# Designing a minibinder for a putative two-component response regulator from Actinomycetota

Target sequence: MHILVATDADYVLDEITAALSDPETSFTVCRNGRDVCDVVKRRPPDLAIVDLQIGSMGGMAVTMALRLDESSGLLPHVPVLMLLDRRADLHLAKRSAADGWVVKPLDALTLQHAVAAVLAPEPEPEPEPEVPPPPLPRRPPKRPRKKRSQPDRVHDCTYGV

Starting binder: DKDKKKKRKKKKFKEFKELYKDLVEYFNELKDNDDDEDDIKTVLRQLRGLEKFMKYEFKDLFD

The predicted pose of the binder on its target:
Amino acid sequence: MHILVATDADYVLDEITAALSDPETSFTVCRNGRDVCDVVKRRPPDLAIVDLQIGSMGGMAVTMALRLDESSGLLPHVPVLMLLDRRADLHLAKRSAADGWVVKPLDALTLQHAVAAVLAPEPEPEPEPEVPPPPLPRRPPKRPRKKRSQPDRVHDCTYGV
Amino acid sequence: DKDKKKKRKKKKFKEFKELYKDLVEYFNELKDNDDDEDDIKTVLRQLRGLEKFMKYEFKDLFD
Repeated sequence: MHILVATDADYVLDEITAALSDPETSFTVCRNGRDVCDVVKRRPPDLAIVDLQIGSMGGMAVTMALRLDESSGLLPHVPVLMLLDRRADLHLAKRSAADGWVVKPLDALTLQHAVAAVLAPEPEPEPEPEVPPPPLPRRPPKRPRKKRSQPDRVHDCTYGV
Repeated sequence: DKDKKKKRKKKKFKEFKELYKDLVEYFNELKDNDDDEDDIKTVLRQLRGLEKFMKYEFKDLFD
């Protein structure tokens, strides 16, 4: 199995490789989101793990670029698992058409399950598809906390003296 | 076919502009609701990245 990992954060890459390394699994790493589409076209992976926070263009733009090339017939569908920093970012993964998501910090078992879920063709045995897919998470509801500025302190206490 | 390549490029640019517009709307919504600063910063980072990508990829279409 070939996995593309799009992140410029070393700790993310280390956690992914620690959780998913296996004799039959190979990784290609893109530290610059701009390079992902070209790398995918040269060697389409079985899965792309895309860090929302990847530099240069961000995970949403990377995922959207892959989907647009797919709709233009330039790429097959590449499953995308997006890595999020917080649960509130779920709808960004949905808006960019990622196939799944995991919130950091990356737990190995959770990551392995999420990978299996986005790779499982599965879901698609003829009988199961007649059930509508579960709704994706919607944008979080607005918090009814208006104007209450939390005293976050310390605004600029670290001026470079 | 050069015209077709330009057409596809313009269509892709339009789709990225729509994503950018949706993110700007979401960013403004978060700010209007005084949402968590980290959520606001995350959306802003996506906006900055998308803007950089569009300027690079669609340089000849960018006004």

All structures and binding outcomes here are computed predictions, with no affinity measurements behind them.

## Step 1

The binder takes two substitutions in its second helix, T to S at position 42 and F to Y at position 53. T42 hydrogen-bonds to the target's R86, while F53 lies against its M57.

The pair is computed to be favorable and becomes the working design. S42 now hydrogen-bonds to the target's Q53 and D89, Y53 keeps the methionine contact, and the binder's D38 gains a salt bridge to target R86. The rearranged polar contacts may help, but neither substitution is tested alone.

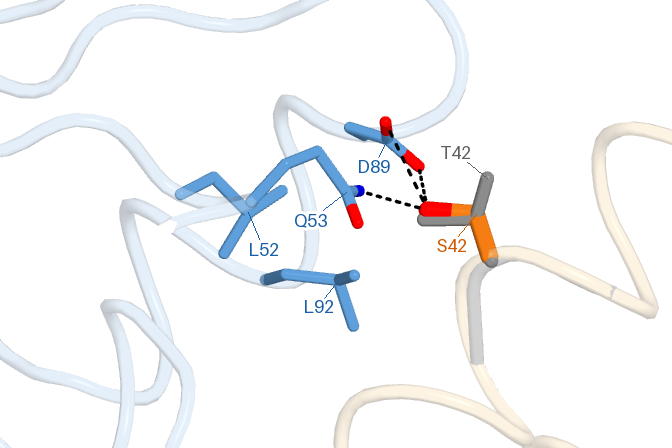
T to S at position 42 near target Q53 and D89, with the old side chain gray, the new one orange and target residues blue. Each close-up shows one of several predicted models, with close polar atoms joined by dashes; the text follows the consensus of the predictions, so the two can differ.

## Step 2

Three binder glutamates change: E to R at position 15, E to S at position 25 and E to V at position 29. Only E15 has a steady partner, the target's L68.

This combination is computed to be unfavorable. R15 still reaches that leucine, but the binder's L19 loses target R95. Added positive charge may suit this arginine-rich target poorly, though the contacts single out no cause.

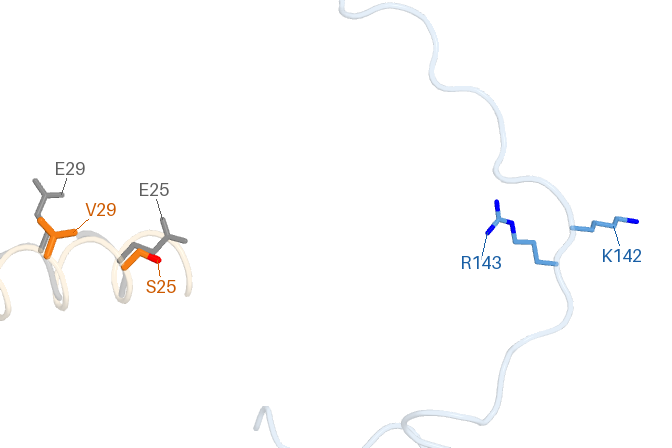
E to V at position 29 and E to S at position 25, with target K142 and R143.

## Step 3

Next come R to M at position 8, E to A at position 15 and D to E at position 38. R8 grazes the target's S72 and L74, E15 meets its L68, and D38 pairs with its R86.

The computed effect is neutral, so the working design stays. M8 settles against target S72 and A15 retains L68, while E38 touches R86 without a salt bridge. Small gains and losses may cancel.

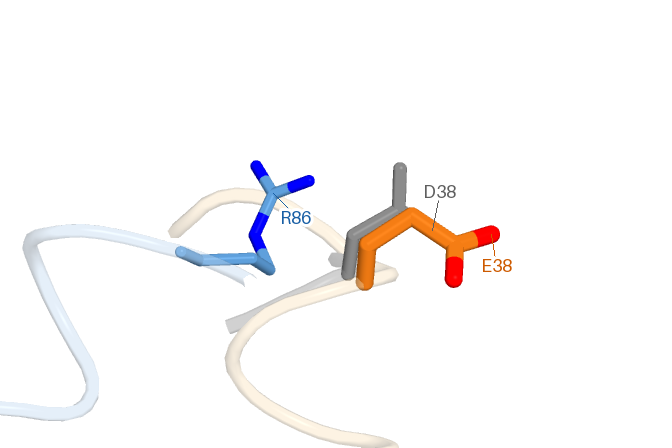
D to E at position 38, beside target R86.

## Step 4

The sole substitution is Y to N at position 53, where the ring rests on the target's M57.

It is computed to be unfavorable. Asparagine still touches the methionine, but the binder shifts. A small polar amide probably covers this hydrophobic side chain less well than an aromatic ring.

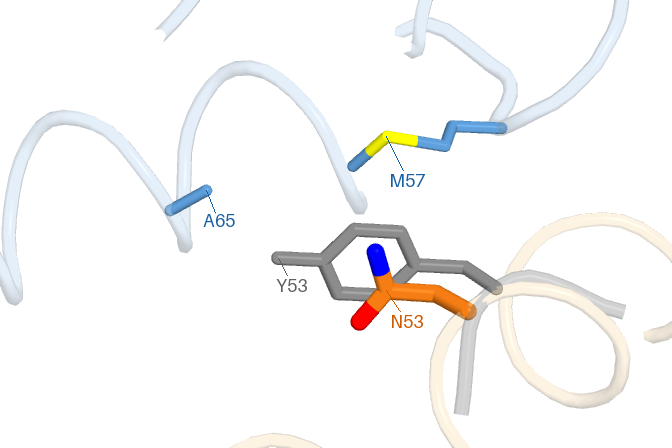
Y to N at position 53, with target M57 and A65.

## Step 5

Y to Q at position 53 is paired with F to S at position 62. Y53 contacts the target's M57; F62, in a loop, has no lasting partner.

Again the result is computed to be unfavorable. Q53 keeps the methionine contact in a shifted pose. Although S62 may contribute, two amides faring poorly suggests that position 53 prefers a ring.

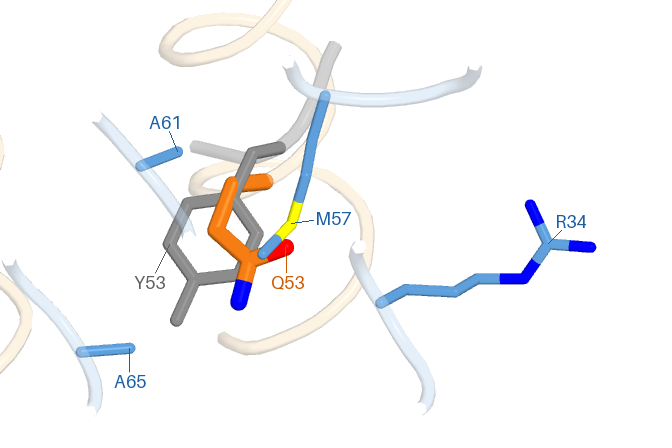
Y to Q at position 53, with target R34, M57, A61 and A65.

## Step 6

In the first helix, the substitution is K to W at position 11. The lysine makes no steady contact with the target.

Tryptophan is computed to be favorable and joins the working design. The binder repositions and W11 lies against the target's L68. The broad indole likely buries more of this leucine, extending the hydrophobic interface.

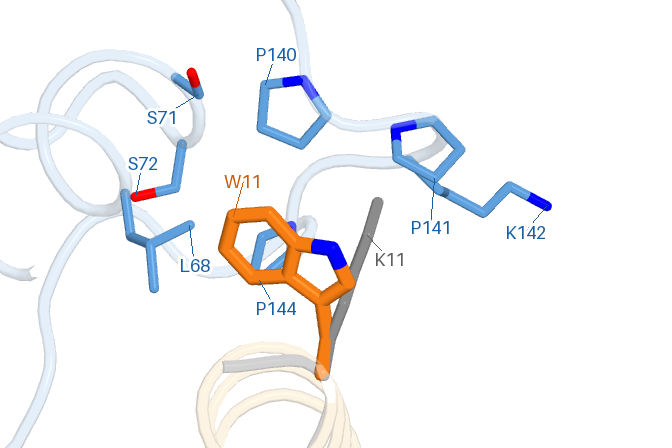
K to W at position 11, near target L68, S71 and S72.

## Step 7

This step combines D to F at position 1 with Y to W at position 56. D1 has no regular partner, and Y56 leans on the target's R34.

The pair is computed to make little difference and is set aside. F1 finds no partner and W56 keeps the same one, so the extra aromatic surface apparently adds little.

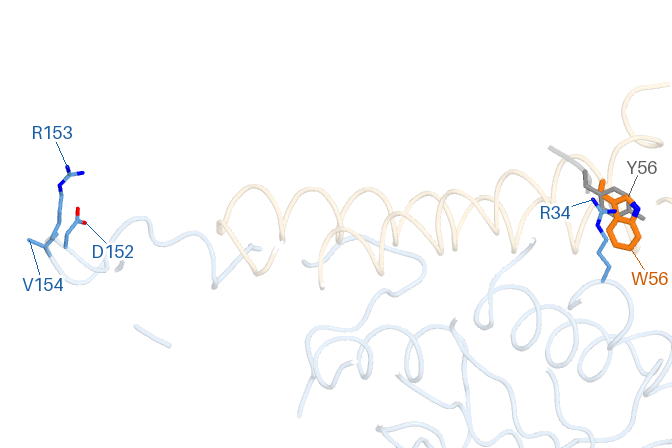
Y to W at position 56, with target R34, D152, R153 and V154.

## Step 8

The substitutions are Q to S at position 46 and Y to R at position 56. Q46 hydrogen-bonds to the target backbone at L52, G59 and M60, while Y56 touches target R34.

The outcome is computed to be neutral, and neither is kept. That is surprising, since serine loses those bonds and R56 sits near a like charge. The shifted pose may compensate: binder L19 and L23 gain target M60 and L92, respectively, and Y26 bonds to the backbone of target A88.

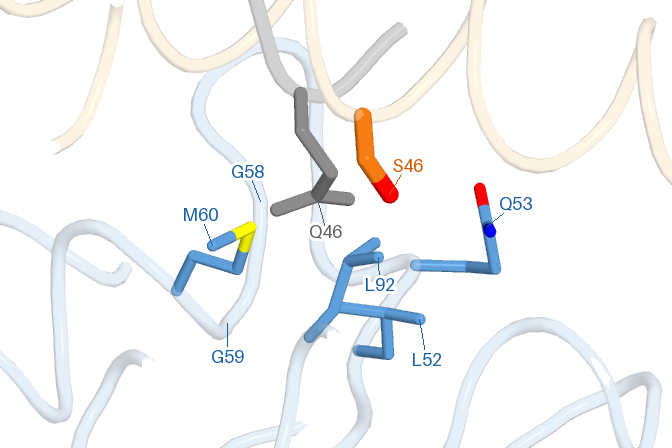
Q to S at position 46, with target L52, G59 and M60.

## Step 9

Here we have K to T at position 5 and R to F at position 45. K5 has no stable contact; R45 hydrogen-bonds to the side chain and backbone of the target's Q53.

The working design stands, as the computed effect is neutral. F45 lies against target Q53 and I54, plausibly trading hydrogen bonds for comparable packing.

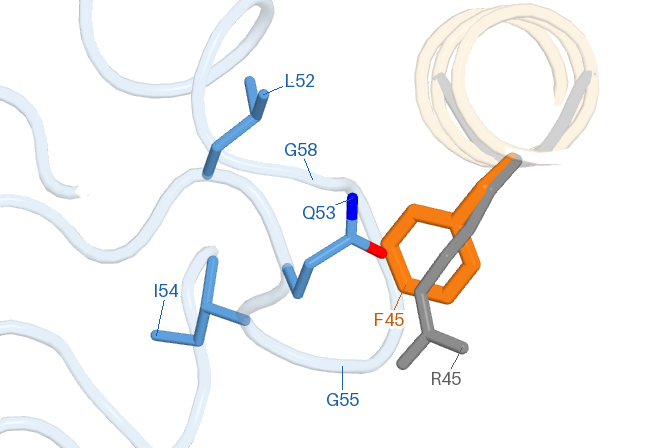
R to F at position 45, beside target Q53 and I54.

## Step 10

Q to N at position 46 shortens by one methylene the side chain that bonds to the target backbone at L52, G59 and M60.

The substitution is computed to be unfavorable. N46 still packs locally but makes none of those bonds, and binder S42 loses its bond to target Q53. The shorter amide probably cannot reach its partners. Since the serine variant was tolerated, burying an unsatisfied amide may be part of the cost.

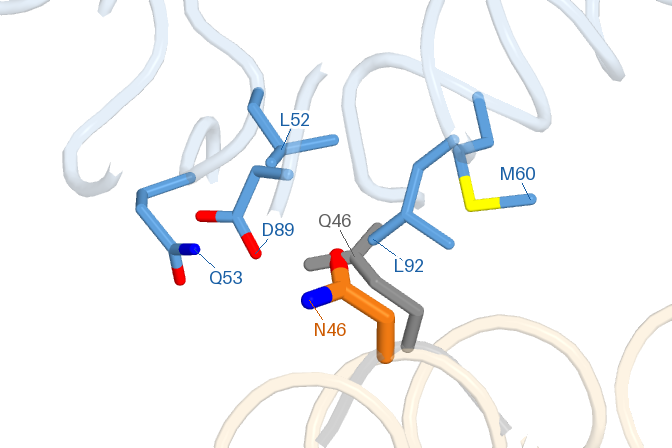
Q to N at position 46, with target L52, Q53, M60 and L92.

## Step 11

D to Q at position 1 accompanies a reversion, S to T at position 42. D1 has no steady contact, whereas S42 bonds to the target's Q53 and D89.

Together they are computed to be neutral and are not retained. T42 returns to target R86, and Q1 remains unengaged. Either small hydroxyl residue seems acceptable, hinting that Y53 contributed to the gain in step 1.

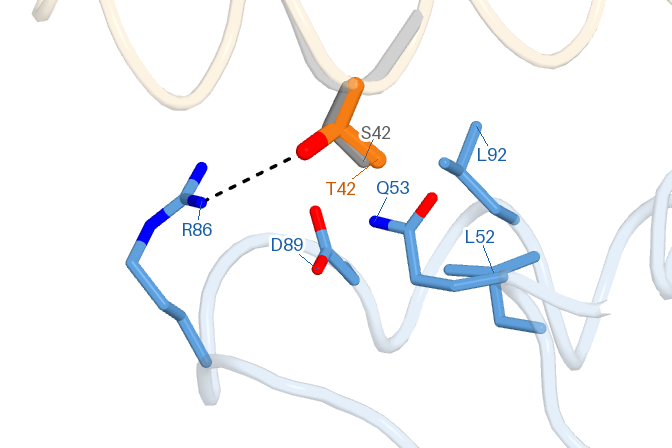
S to T at position 42, with target Q53, R86 and D89.

## Step 12

The binder receives R to M at position 8, D to Q at position 38 and S to E at position 42. On the target, R8 touches L74, D38 pairs with R86, and S42 bonds to Q53 and D89.

The set is computed to be unfavorable. M8 moves to target S72, Q38 forfeits the salt bridge, and both E42 and binder D39 sit near the target's acidic D89. Repulsion is a likely cause, since step 3 tolerated both M8 and the lost bridge.

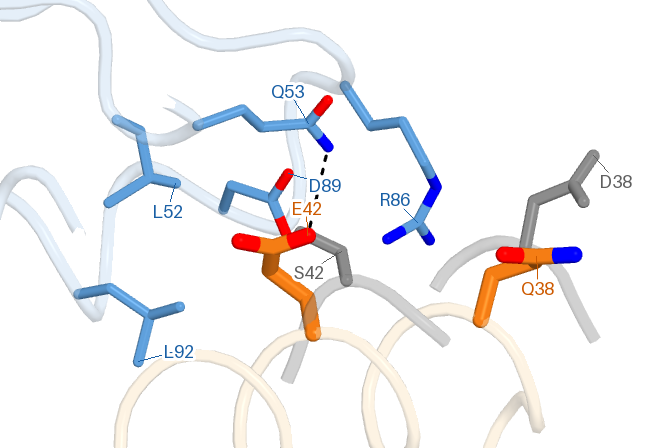
S to E at position 42 and D to Q at position 38, with target Q53, R86 and D89.

## Step 13

Now we try R to N at position 8, R to E at position 45 and L to Y at position 50. The old residues contact the target's L74, Q53 and A61, respectively.

These are computed to be unfavorable as a group. N8 and E45 hardly reach the target, Y50 lies against its M60 and A61, and binder D22 loses its salt bridge to target R95. The bulkier tyrosine may displace the binder, but its share cannot be separated.

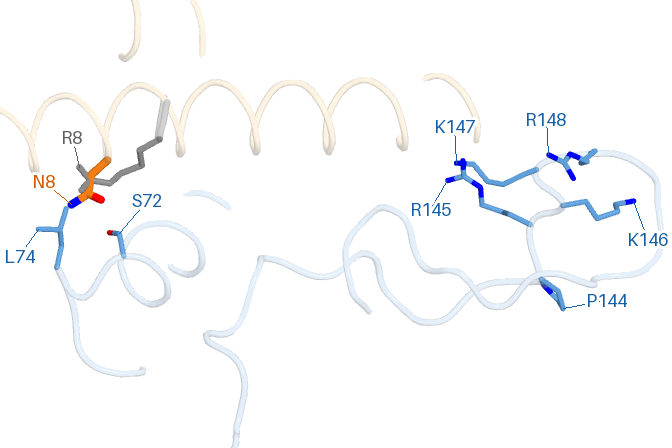
R to N at position 8, with target S72 and L74.

## Step 14

This step makes R to I at position 8, D to A at position 39 and Y to D at position 56. R8 meets the target's L74, D39 its R86 and A88, and Y56 its R34.

The combination is computed to be unfavorable. I8 only brushes target S72. D56 gains a salt bridge to target R34, but positions 38 and 39 both lose theirs to R86, which may outweigh it.

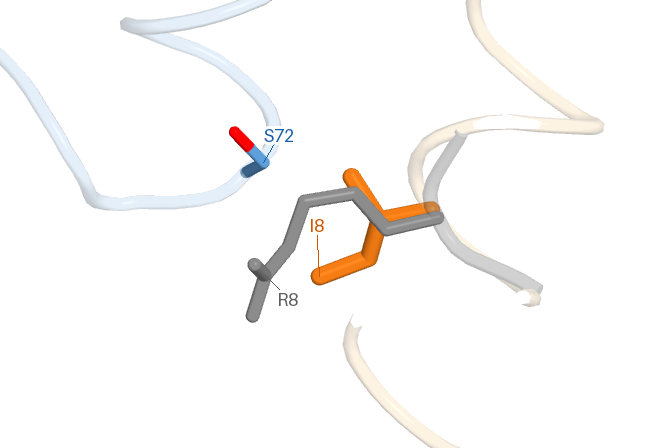
R to I at position 8, beside target S72.

## Step 15

R to I at position 8 returns, with L to T at position 23 and L to A at position 50. The outgoing residues touch the target's L74, M60 and A61, respectively.

The trio is computed to be favorable, and all three enter the working design. I8 and A50 make only glancing contacts, while T23 keeps target M60. In the shifted pose, binder L19 also reaches M60 and Y26 bonds to the backbone of target A88. Smaller side chains may let the helices seat better, though no single substitution can be credited.

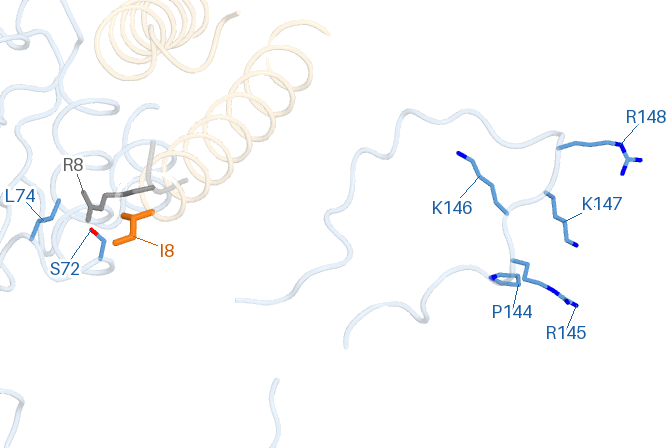
R to I at position 8, with target S72, L74 and P144 through R148.

## Step 16

The substitutions are K to G at position 4, K to G at position 52 and Y to D at position 56. K4 has no steady partner, K52 touches the target's S56, and Y56 now rests on its M57.

No clear change is computed, and the working design stays. The glycines make little or no contact, while D56 pairs with target R34, perhaps offsetting the lost packing.

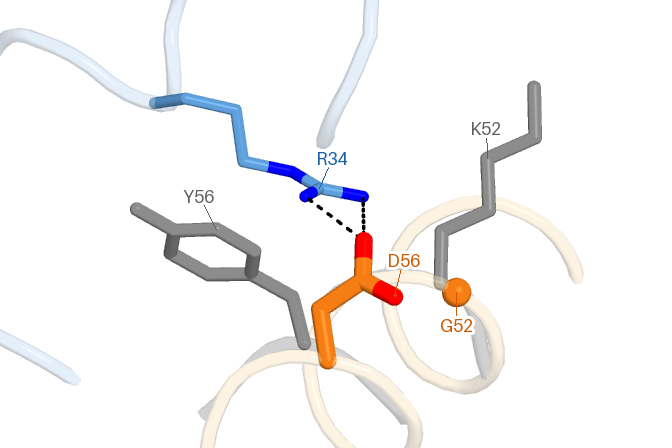
Y to D at position 56 and K to G at position 52, near target R34.

## Step 17

Y to H at position 26 is combined with Q to N at position 46. Y26 lies against the target's H91 and bonds to its A88 backbone; Q46 bonds to its backbone at L52, G59 and M60.

The pair is computed to be unfavorable. H26 keeps only the H91 contact, and N46 bonds only to M60. Both shorter side chains probably lack the reach, echoing step 10.

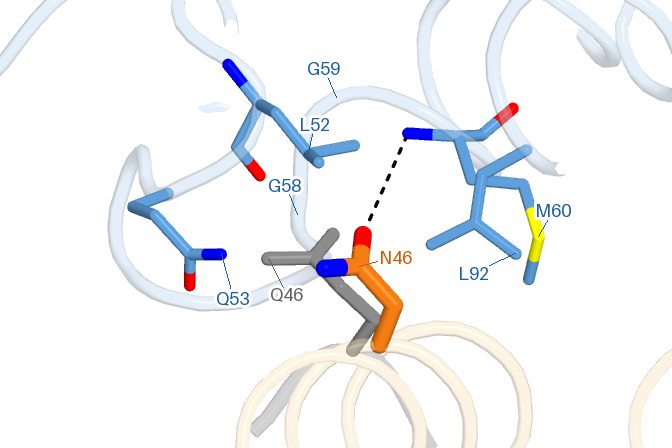
Q to N at position 46, with target L52, G59 and M60.

## What the predictions favor

The best design comes from step 15 and is computed to be far more favorable than the start, with a confidently predicted interface. It carries I8, W11, T23, S42, A50 and Y53.

Final binder: DKDKKKKIKKWKFKEFKELYKDTVEYFNELKDNDDDEDDIKSVLRQLRGAEKYMKYEFKDLFD

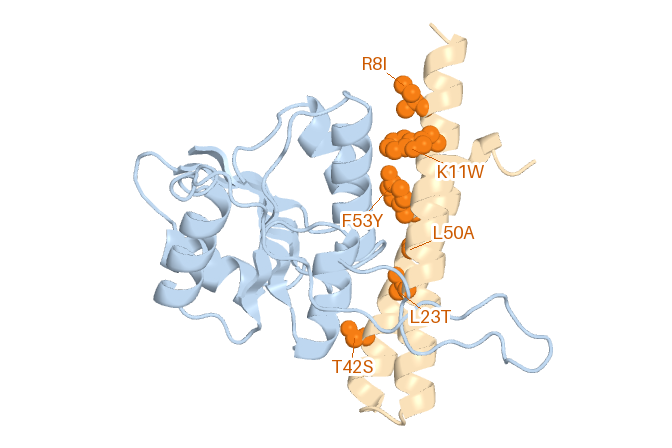
The final complex, with the target pale blue, the binder pale orange and substituted side chains as orange spheres.

The predictions favor covering the target's hydrophobic M57, M60, A61, M64 and L68 with binder W11, F16, L19 and an aromatic ring at position 53. Smaller residues at positions 23 and 50 suit this surface, at least together with I8.

Around that core, the models favor glutamine at binder position 46 to reach the target backbone, tyrosine at 26 and a small hydroxyl residue at 42. Binder K12 pairs with target D69, D22 with R95, and D38 and D39 with R86. Positions 45 and 56 appear more permissive.

The predictions argue against amides at binder position 53, asparagine at 46, an acid at 42 beside the target's D89, and losing both salt bridges to its R86.